A methionine on one strand of the target lies among the side chains of a 91-residue minibinder, touched by both a helix and a short strand of the starting design. The target is the small ribosomal subunit protein bS6c from Phaeocystis.

Target sequence: MRKELELYEIILLLDPNLIDNEVNNKIEFYQEFLMGKGSKVMVQNQGRKGLSYAIKKFEAANFIQIVFLGNGKLINLLNSTIRRDERVLRHIVTKLNKTF

Starting binder: SELEELEKFVKRIAKLAEKAKTAKDLKRLIKIVKKELAKQLLKMFENPPDGQGYWAKPKNYKSNGEKVKYIQRLLTLLFELRQRLAKVEAQ

Predicted starting complex, target first:
Amino acid sequence: MRKELELYEIILLLDPNLIDNEVNNKIEFYQEFLMGKGSKVMVQNQGRKGLSYAIKKFEAANFIQIVFLGNGKLINLLNSTIRRDERVLRHIVTKLNKTF
Amino acid sequence: SELEELEKFVKRIAKLAEKAKTAKDLKRLIKIVKKELAKQLLKMFENPPDGQGYWAKPKNYKSNGEKVKYIQRLLTLLFELRQRLAKVEAQ
């Protein structure tokens, strides 16, 4: 059993104007980023969907769902990387499970 | 038999989700799906890591592919429940 790792979910809202190849490149980037830090990860593209309100003047986004094993240190690294990525309009982090 | 139980679970939750109308109902379903998803993801991730992930091994495609598809269905269900919850709470 792994030490003090938890399951996290991140939803990335990507620039809706990215073409499919560019979305796939972003998926591969974040998957490889997390795997390179020793994480176990699964990514699912939920597709382009409309937004209830505009984000940075966009009314839609490409929704990417990422689940991975991590801890607070990995979350901080991921947040820093996401904040530097201008193609990510927003991200939402939630826990899928809790340690005892 | 295990696959049959997994398929029954997804069908039952999907049916309940079609009937769910309140935030309370949706939050309850989200919690149930998150618990099952966490269980299945932890089981999938327990295989020895070699950097390629569980589904990358060809000899495991049939059995593992069905479990991967099940997890993918759970991920989509969770995503859809959250979208519906957000819509309900915006009213």
């Amino acid at each position: 059993m792994r030490k003090e790792l938890e399951l996290y979910e991140i939803i990335l809202l990507l620039d809706p104007n990215l073409i499919d190849n560019e979305v796939n490149n972003k998926i591969e980037f974040y998957q490889e980023f997390l795997m390179g830090k020793g994480s176990k990860v699964m990514v699912q593209n939920q597709g382009r969907k409309g937004l209830s309100y505009a984000i940075k003047k966009f009314e839609a986004a490409n929704f990417i769902q990422i689940v991975f094993l991590g801890n607070g240190k990995l979350i901080n690294l991921l947040n820093s990387t996401i904040r530097r990525d201008e193609r990510v309009l927003r991200h939402i982090v939630t826990k899928l499970n809790k340690t005892f | 038999s295990e696959l049959e139980e997994l398929e029954k679970f997804v069908k039952r939750i999907a049916k309940l989700a079609e009937k769910a109308k309140t935030a309370k109902d949706l939050k309850r379903l989200i919690k149930i799906v998150k618990k099952e998803l966490a269980k299945q993801l932890l089981k999938m991730f327990e295989n020895p890591p070699d950097g390629q992930g569980y589904w990358a091994k060809p000899k495991n495609y049939k059995s593992n592919g069905e479990k991967v598809k099940y997890i993918q269905r759970l991920l989509t269900l969770l995503f859809e429940l959250r979208q519906r919850l957000a819509k309900v709470e915006a009213q």

All structures and outcomes here are model predictions, untested by experiment. Substitutions are always in the binder, and the residues they contact, such as that methionine, Met42, are the target's. Each mutant is made from, and compared with, the working design, the best so far.

## Lysines 57 and 59

What does Lys57Pro + Lys59Pro do, when neither lysine, on the strand and following loop, holds a steady contact? The mutant ranks about the same and is not kept. Pro57 reaches Met42 and Pro59 reaches Ile27, without evident benefit.

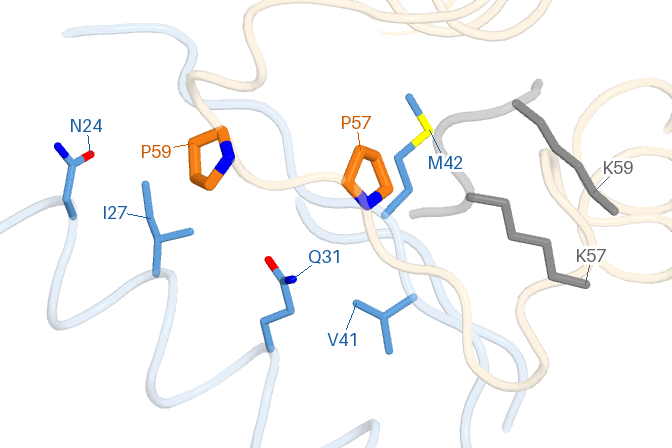
Lys57Pro + Lys59Pro near target Ile27 and Met42, with old side chains gray, new ones orange and target residues blue. Throughout, dashed lines are the polar contacts of just the one model drawn; the discussion ignores those that don't recur across predictions.

## Leucine 41 and arginine 82

Leu41 on helix 2 rests against Leu7 and Val67, while Arg82 on helix 3 forms a salt bridge with Glu9 and a hydrogen bond to Thr94. How does Leu41Asn + Arg82Lys fare? It ranks far worse, with no reliable placement on the target. Lysine preserves the charge, so the likelier cause is polar asparagine in a hydrophobic patch.

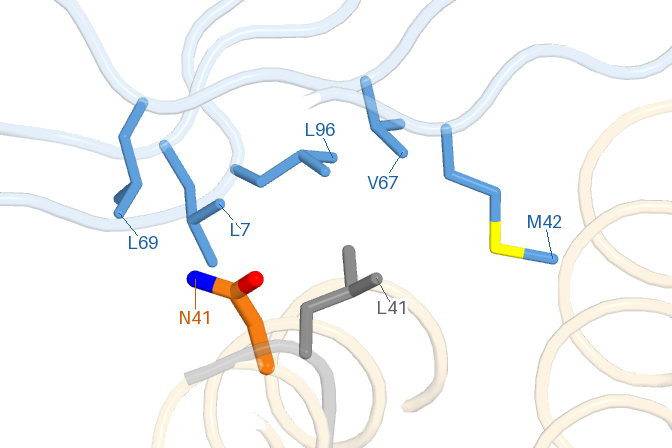
Leu41Asn, laid onto the earlier pose, near target Leu7 and Val67.

## Tryptophan 55 and phenylalanine 79

What follows from Trp55Asp + Phe79Leu, replacing a strand residue that touches Met42 and a helix 3 residue against Gln46 and Phe63? The ranking holds level, and the starting design stays. Asp55 only grazes the target, but Leu79 keeps both partners and adds Lys49, and binder Met44 reaches Met42, perhaps compensating.

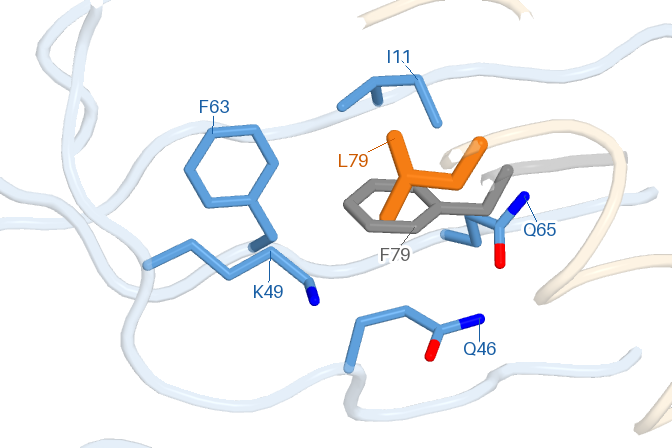
Phe79Leu beside target Gln46, Lys49 and Phe63.

## Phenylalanine 45 and valine 68

Phe45 on helix 2 covers Leu7, Lys40, Val41 and Leu69, and Val68 on helix 3 brushes Met42. What does Phe45Leu + Val68Ala bring? It is predicted to diminish binding. Leu45 retains only Lys40 and Leu69, and Ala68 loses touch. Binder Trp55 moves onto the vacated surface, apparently a poor replacement for the phenyl ring.

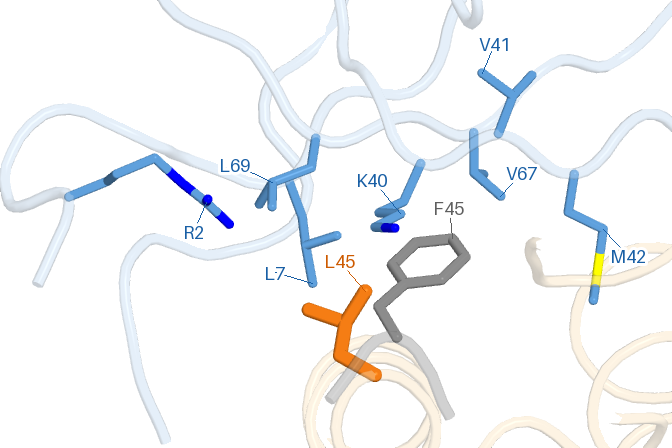
Phe45Leu near target Leu7, Lys40, Val41 and Leu69.

## Glutamine 72 and arginine 82

How does Gln72Glu + Arg82Lys compare, given that Gln72 on helix 3 meets Met42 and Gln44, and Arg82 holds Glu9 and Thr94? It ranks about equally and is set aside. Both new residues keep the old contacts, including a hydrogen bond to Gln44, probably because they preserve similar reach and polarity.

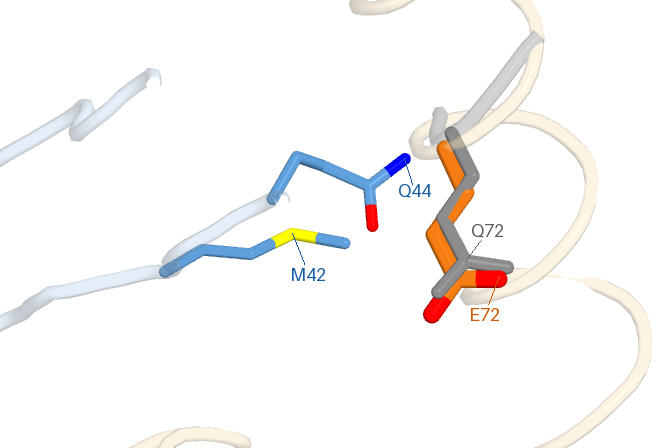
Gln72Glu beside target Met42 and Gln44.

## Isoleucine 71 and leucine 78

On helix 3, Ile71 leans on Met42 and Leu78 skims Glu9 and Leu96. What comes of Ile71Tyr + Leu78Arg? The mutant ranks far worse, and the model cannot settle on a complex. Either larger, more polar side chain could crowd the interface or disturb the binder's own packing.

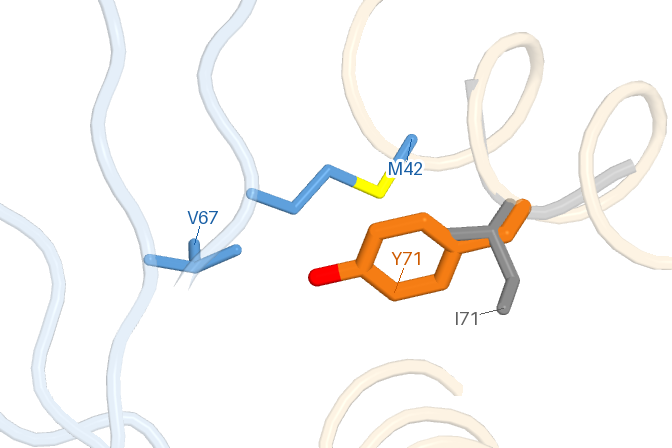
Ile71Tyr, laid onto the earlier pose, near target Met42 and Val67.

## Glycine 53 and threonine 76

What about Gly53Ser + Thr76Asp, where the loop glycine has no lasting contact and the helix 3 threonine hydrogen-bonds to Gln44 and Gln46? The pair is predicted to boost binding and becomes the working design. Asp76 keeps both partners. Ser53 and binder Trp55 now pair their backbones with Val41, and binder Tyr54 settles against Gln31 and Val41. Serine may steady the loop for strand pairing, though neither substitution is tested alone.

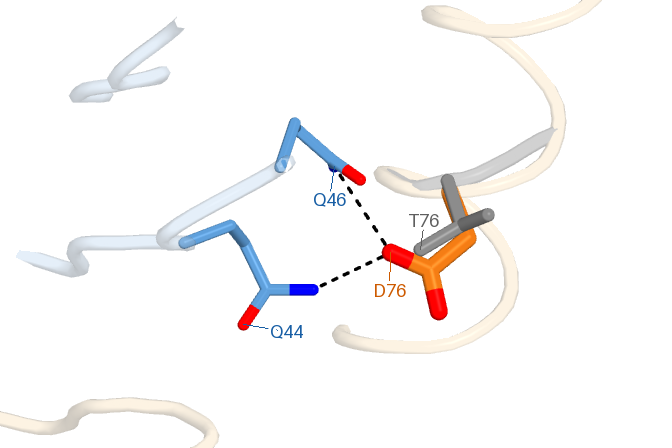
Thr76Asp beside target Gln44 and Gln46.

## Alanine 38 and leucine 78

Ala38 on helix 2 lightly touches Leu7, Leu96 and Asn97, as Leu78 does Glu9, Gln65 and Leu96. Where does Ala38Leu + Leu78Ala land? It ranks far worse, and no convincing complex emerges. Leucine may not fit at 38, or alanine may leave a cavity at 78.

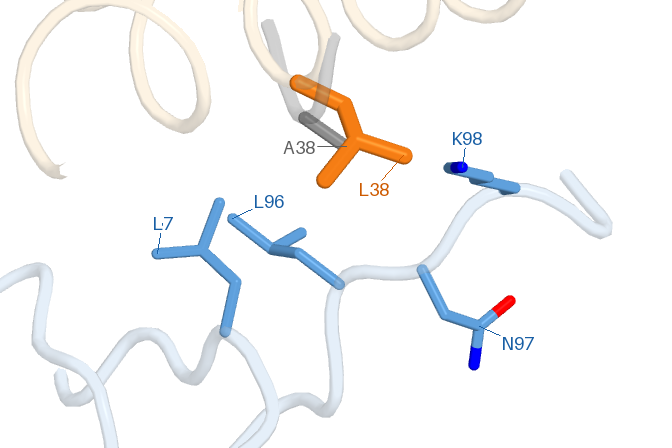
Ala38Leu near target Leu7, Leu96 and Asn97.

## Phenylalanine 45 and alanine 86

What does Phe45Gln + Ala86Met do, with Phe45 now also reaching Phe68 and hydrogen-bonding to Lys40, and Ala86 on helix 3 grazing Ser52? It is predicted to diminish binding sharply. Gln45 keeps only Leu69, Met86 finds no partner, and binder Ser53 loses its bond to Val41. A flexible amide probably covers this largely nonpolar patch poorly.

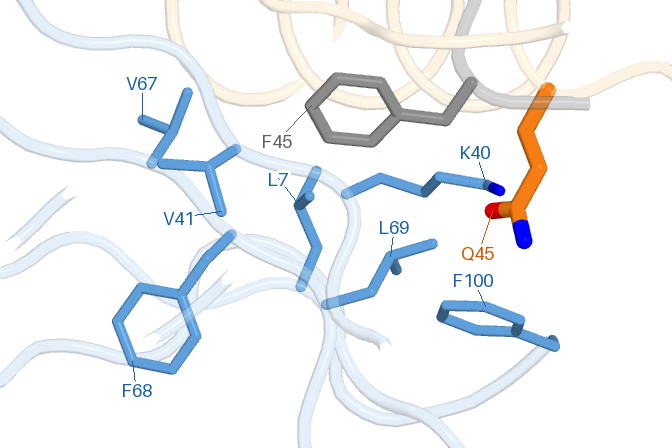
Phe45Gln near target Leu7, Lys40, Phe68 and Leu69.

## Glutamine 52 and leucine 77

Gln52 in the loop just reaches Lys40, and Leu77 on helix 3 has no regular contact. How does Gln52Lys + Leu77Val rank? It ranks better and is carried forward as the working design. Lys52 still only brushes Lys40 and Val77 stays clear of the target, so the contacts do not explain the gain.

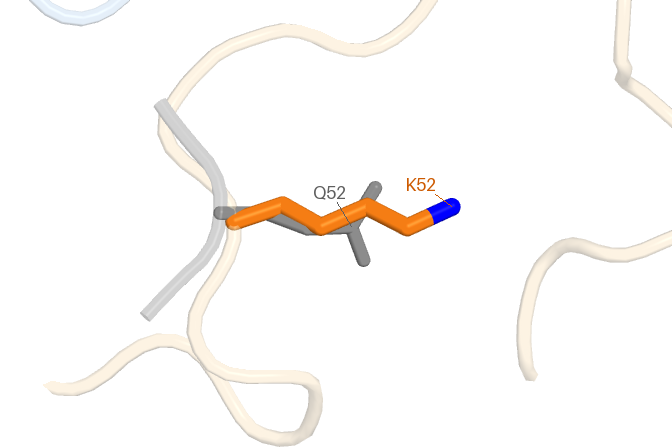
Gln52Lys, with no target residue close enough to be drawn.

## Tryptophan 55 and lysine 57

By now Trp55 pairs its backbone with Val41 and Val43 and touches Met42, while Lys57 pairs with Val43 and Asn45 and touches Gln44. What happens with Trp55Val + Lys57Pro? The mutant ranks worse. Val55 shifts to Gln31 and Met35, and Pro57 disengages. Proline lacks a backbone NH, which plausibly matters now that position 57 pairs with the target, as it did not at the start.

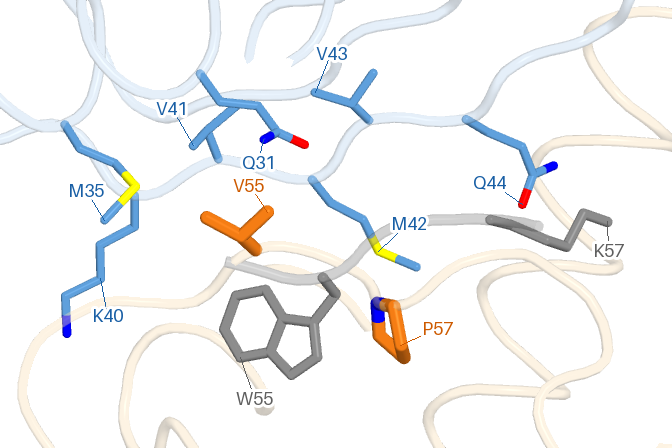
Trp55Val + Lys57Pro near target Gln31, Met35 and Val41 to Gln44.

## Leucine 41 and proline 58

How does Leu41Ile + Pro58Lys fare, altering the leucine against Leu7 and Val67 and a loop proline that skims Asn45? It is predicted to diminish binding. Ile41 adds Met42, but Lys58 makes no stable contact and binder Lys59 loses a salt bridge to Glu28. The loop may loosen without proline, or isoleucine's branching may shift the helices.

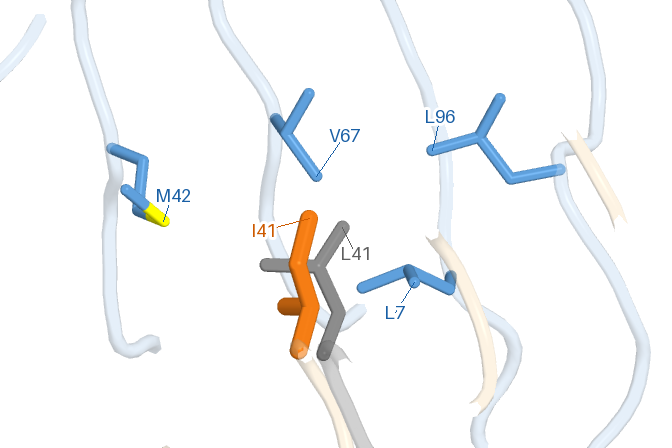
Leu41Ile among target Leu7, Met42 and Val67.

## Phenylalanines 45 and 79

Phe45 lies against Leu7, Lys40, Phe68 and Leu69, and Phe79 against Gln46, Lys49 and Phe63. What does adding hydroxyls through Phe45Tyr + Phe79Tyr do? The mutant ranks far worse and docks differently. Tyr45 ends up at Glu9, Thr94 and Leu96, and Tyr79 at Met35 and Lys40. At least one original site seems unable to accommodate a hydroxyl.

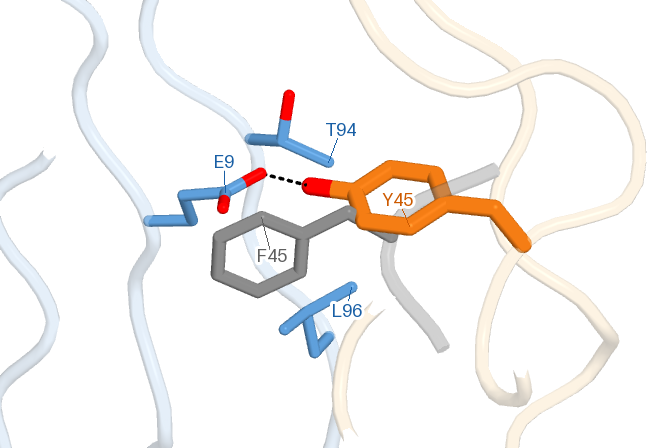
Phe45Tyr near target Glu9, Thr94 and Leu96, with the old binder laid onto the new pose.

## Leucine 3 and lysine 57

What results from Leu3Ala + Lys57Pro, when Leu3 on helix 1 is off the interface and Lys57 pairs with Val43 and Asn45? It ranks worse. Pro57 touches Met42 but gives up the backbone bonds, and binder Tyr54 loses Gln31, Val41 and Val43. Broken strand pairing is again the likely cause, although Ala3 could affect the fold.

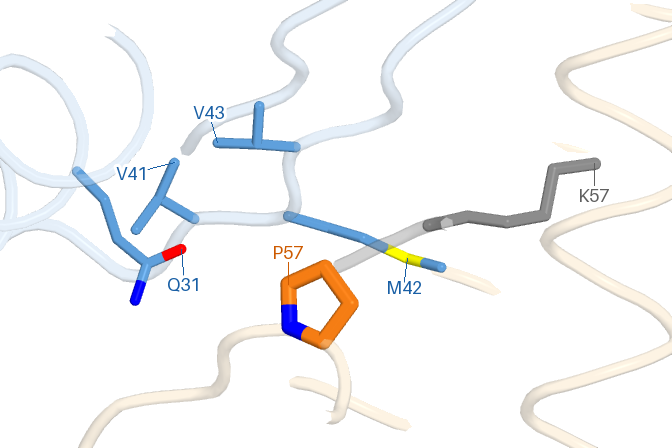
Lys57Pro near target Val41, Met42 and Val43, with the old binder laid onto the new pose.

## Leucine 41 and lysine 59

With Leu41 against Leu7 and Val67, and Lys59 salt-bridged to Glu28, what does Leu41Ile + Lys59Pro yield? It is predicted to diminish binding greatly. Ile41 again adds Met42, while Pro59 loses the salt bridge and binder Gln72 drops a hydrogen bond to Gln44. Removing the charge may cost more than at the start, when Lys59 had no partner, but isoleucine could share the blame.

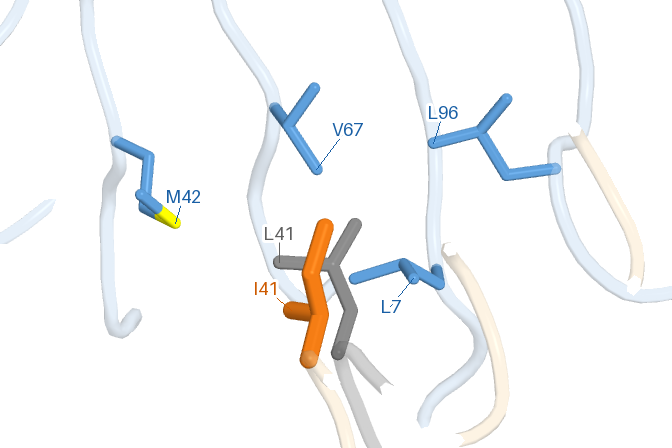
Leu41Ile beside target Leu7, Met42 and Val67.

## Glycine 51 and arginine 82

Gly51 sits in the loop without a steady contact, and Arg82 engages Glu9 and Thr94. How does Gly51Val + Arg82Lys compare? This mutant ranks worse. Lys82 keeps both partners and Val51 gains none, but binder Ser53 loses Val41 and binder Tyr54 loses Gln31. Since Lys82 was tolerated alongside Glu72, valine distorting the loop is the likelier explanation.

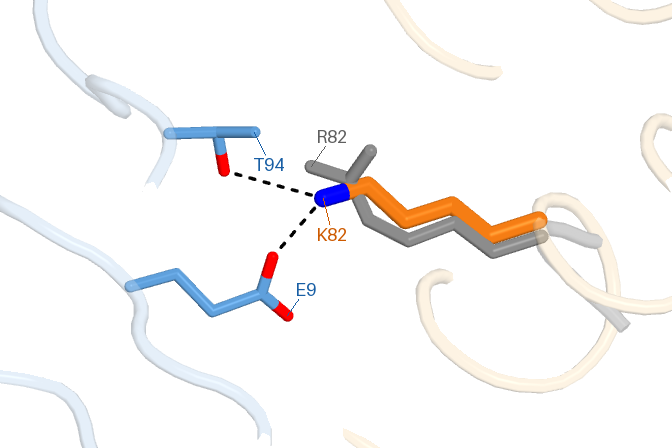
Arg82Lys beside target Glu9 and Thr94.

## Leucine 41 and tryptophan 55

What does Leu41Ile + Trp55Val do to the leucine against Leu7 and Val67 and the tryptophan that pairs with Val41 and Val43 and touches Met42? It ranks far worse. Ile41 keeps its partners, but Val55 touches only Gln31, and binder Lys57 loses its bond to Val43. Tryptophan may help align the paired strand, a role it lacked when aspartate was tolerated there, though isoleucine's share is unresolved.

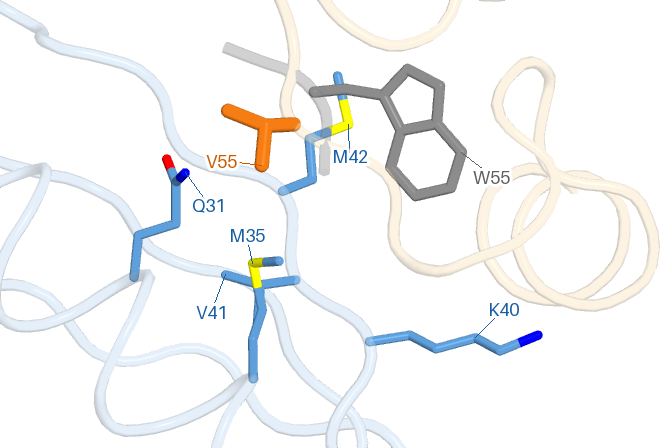
Trp55Val near target Gln31, Val41 and Met42.

## What does this target want?

The best design carries Gln52Lys + Gly53Ser + Thr76Asp + Leu77Val. It ranks better than the start, with a confidently predicted interface.

Final binder: SELEELEKFVKRIAKLAEKAKTAKDLKRLIKIVKKELAKQLLKMFENPPDGKSYWAKPKNYKSNGEKVKYIQRLLDVLFELRQRLAKVEAQ

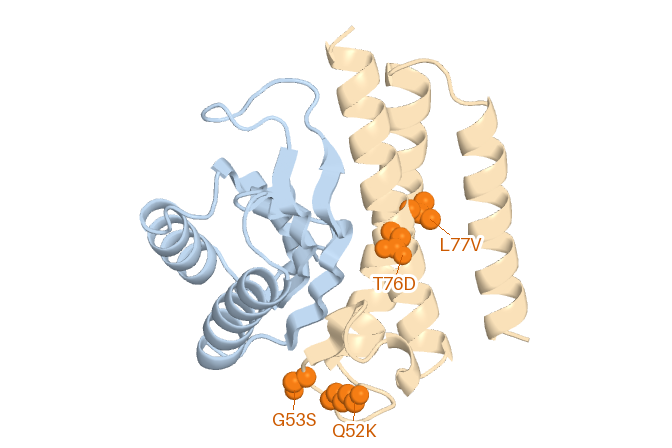
The final complex, with the target pale blue, the binder pale orange and side chains that differ from the start as orange spheres.

The predictions favor hydrophobic cover for the target's sheet: binder Leu41 against Leu7 and Val67, Phe45 against Leu7, Phe68 and Leu69, and Met44, Trp55, Ile71 and Leu75 around Met42. Binder position 79 suits a nonpolar residue beside Phe63, either phenylalanine or apparently leucine.

They also favor backbone pairing of binder Ser53, Trp55 and Lys57 with target Val41, Val43 and Asn45, with binder Tyr54 lying alongside. Polar partners complete the interface: binder Gln72 and Asp76 for Gln44 and Gln46, Lys59 for Glu28, and arginine or possibly lysine at 82 for Glu9.

Because substitutions came in pairs, the cautions are inferences. The predictions disfavor replacing binder Leu41, Phe45 or Leu78, enlarging Ala38, Gly51 or Ile71, and, once the strand is paired, putting valine at 55 or proline at 57 or 59.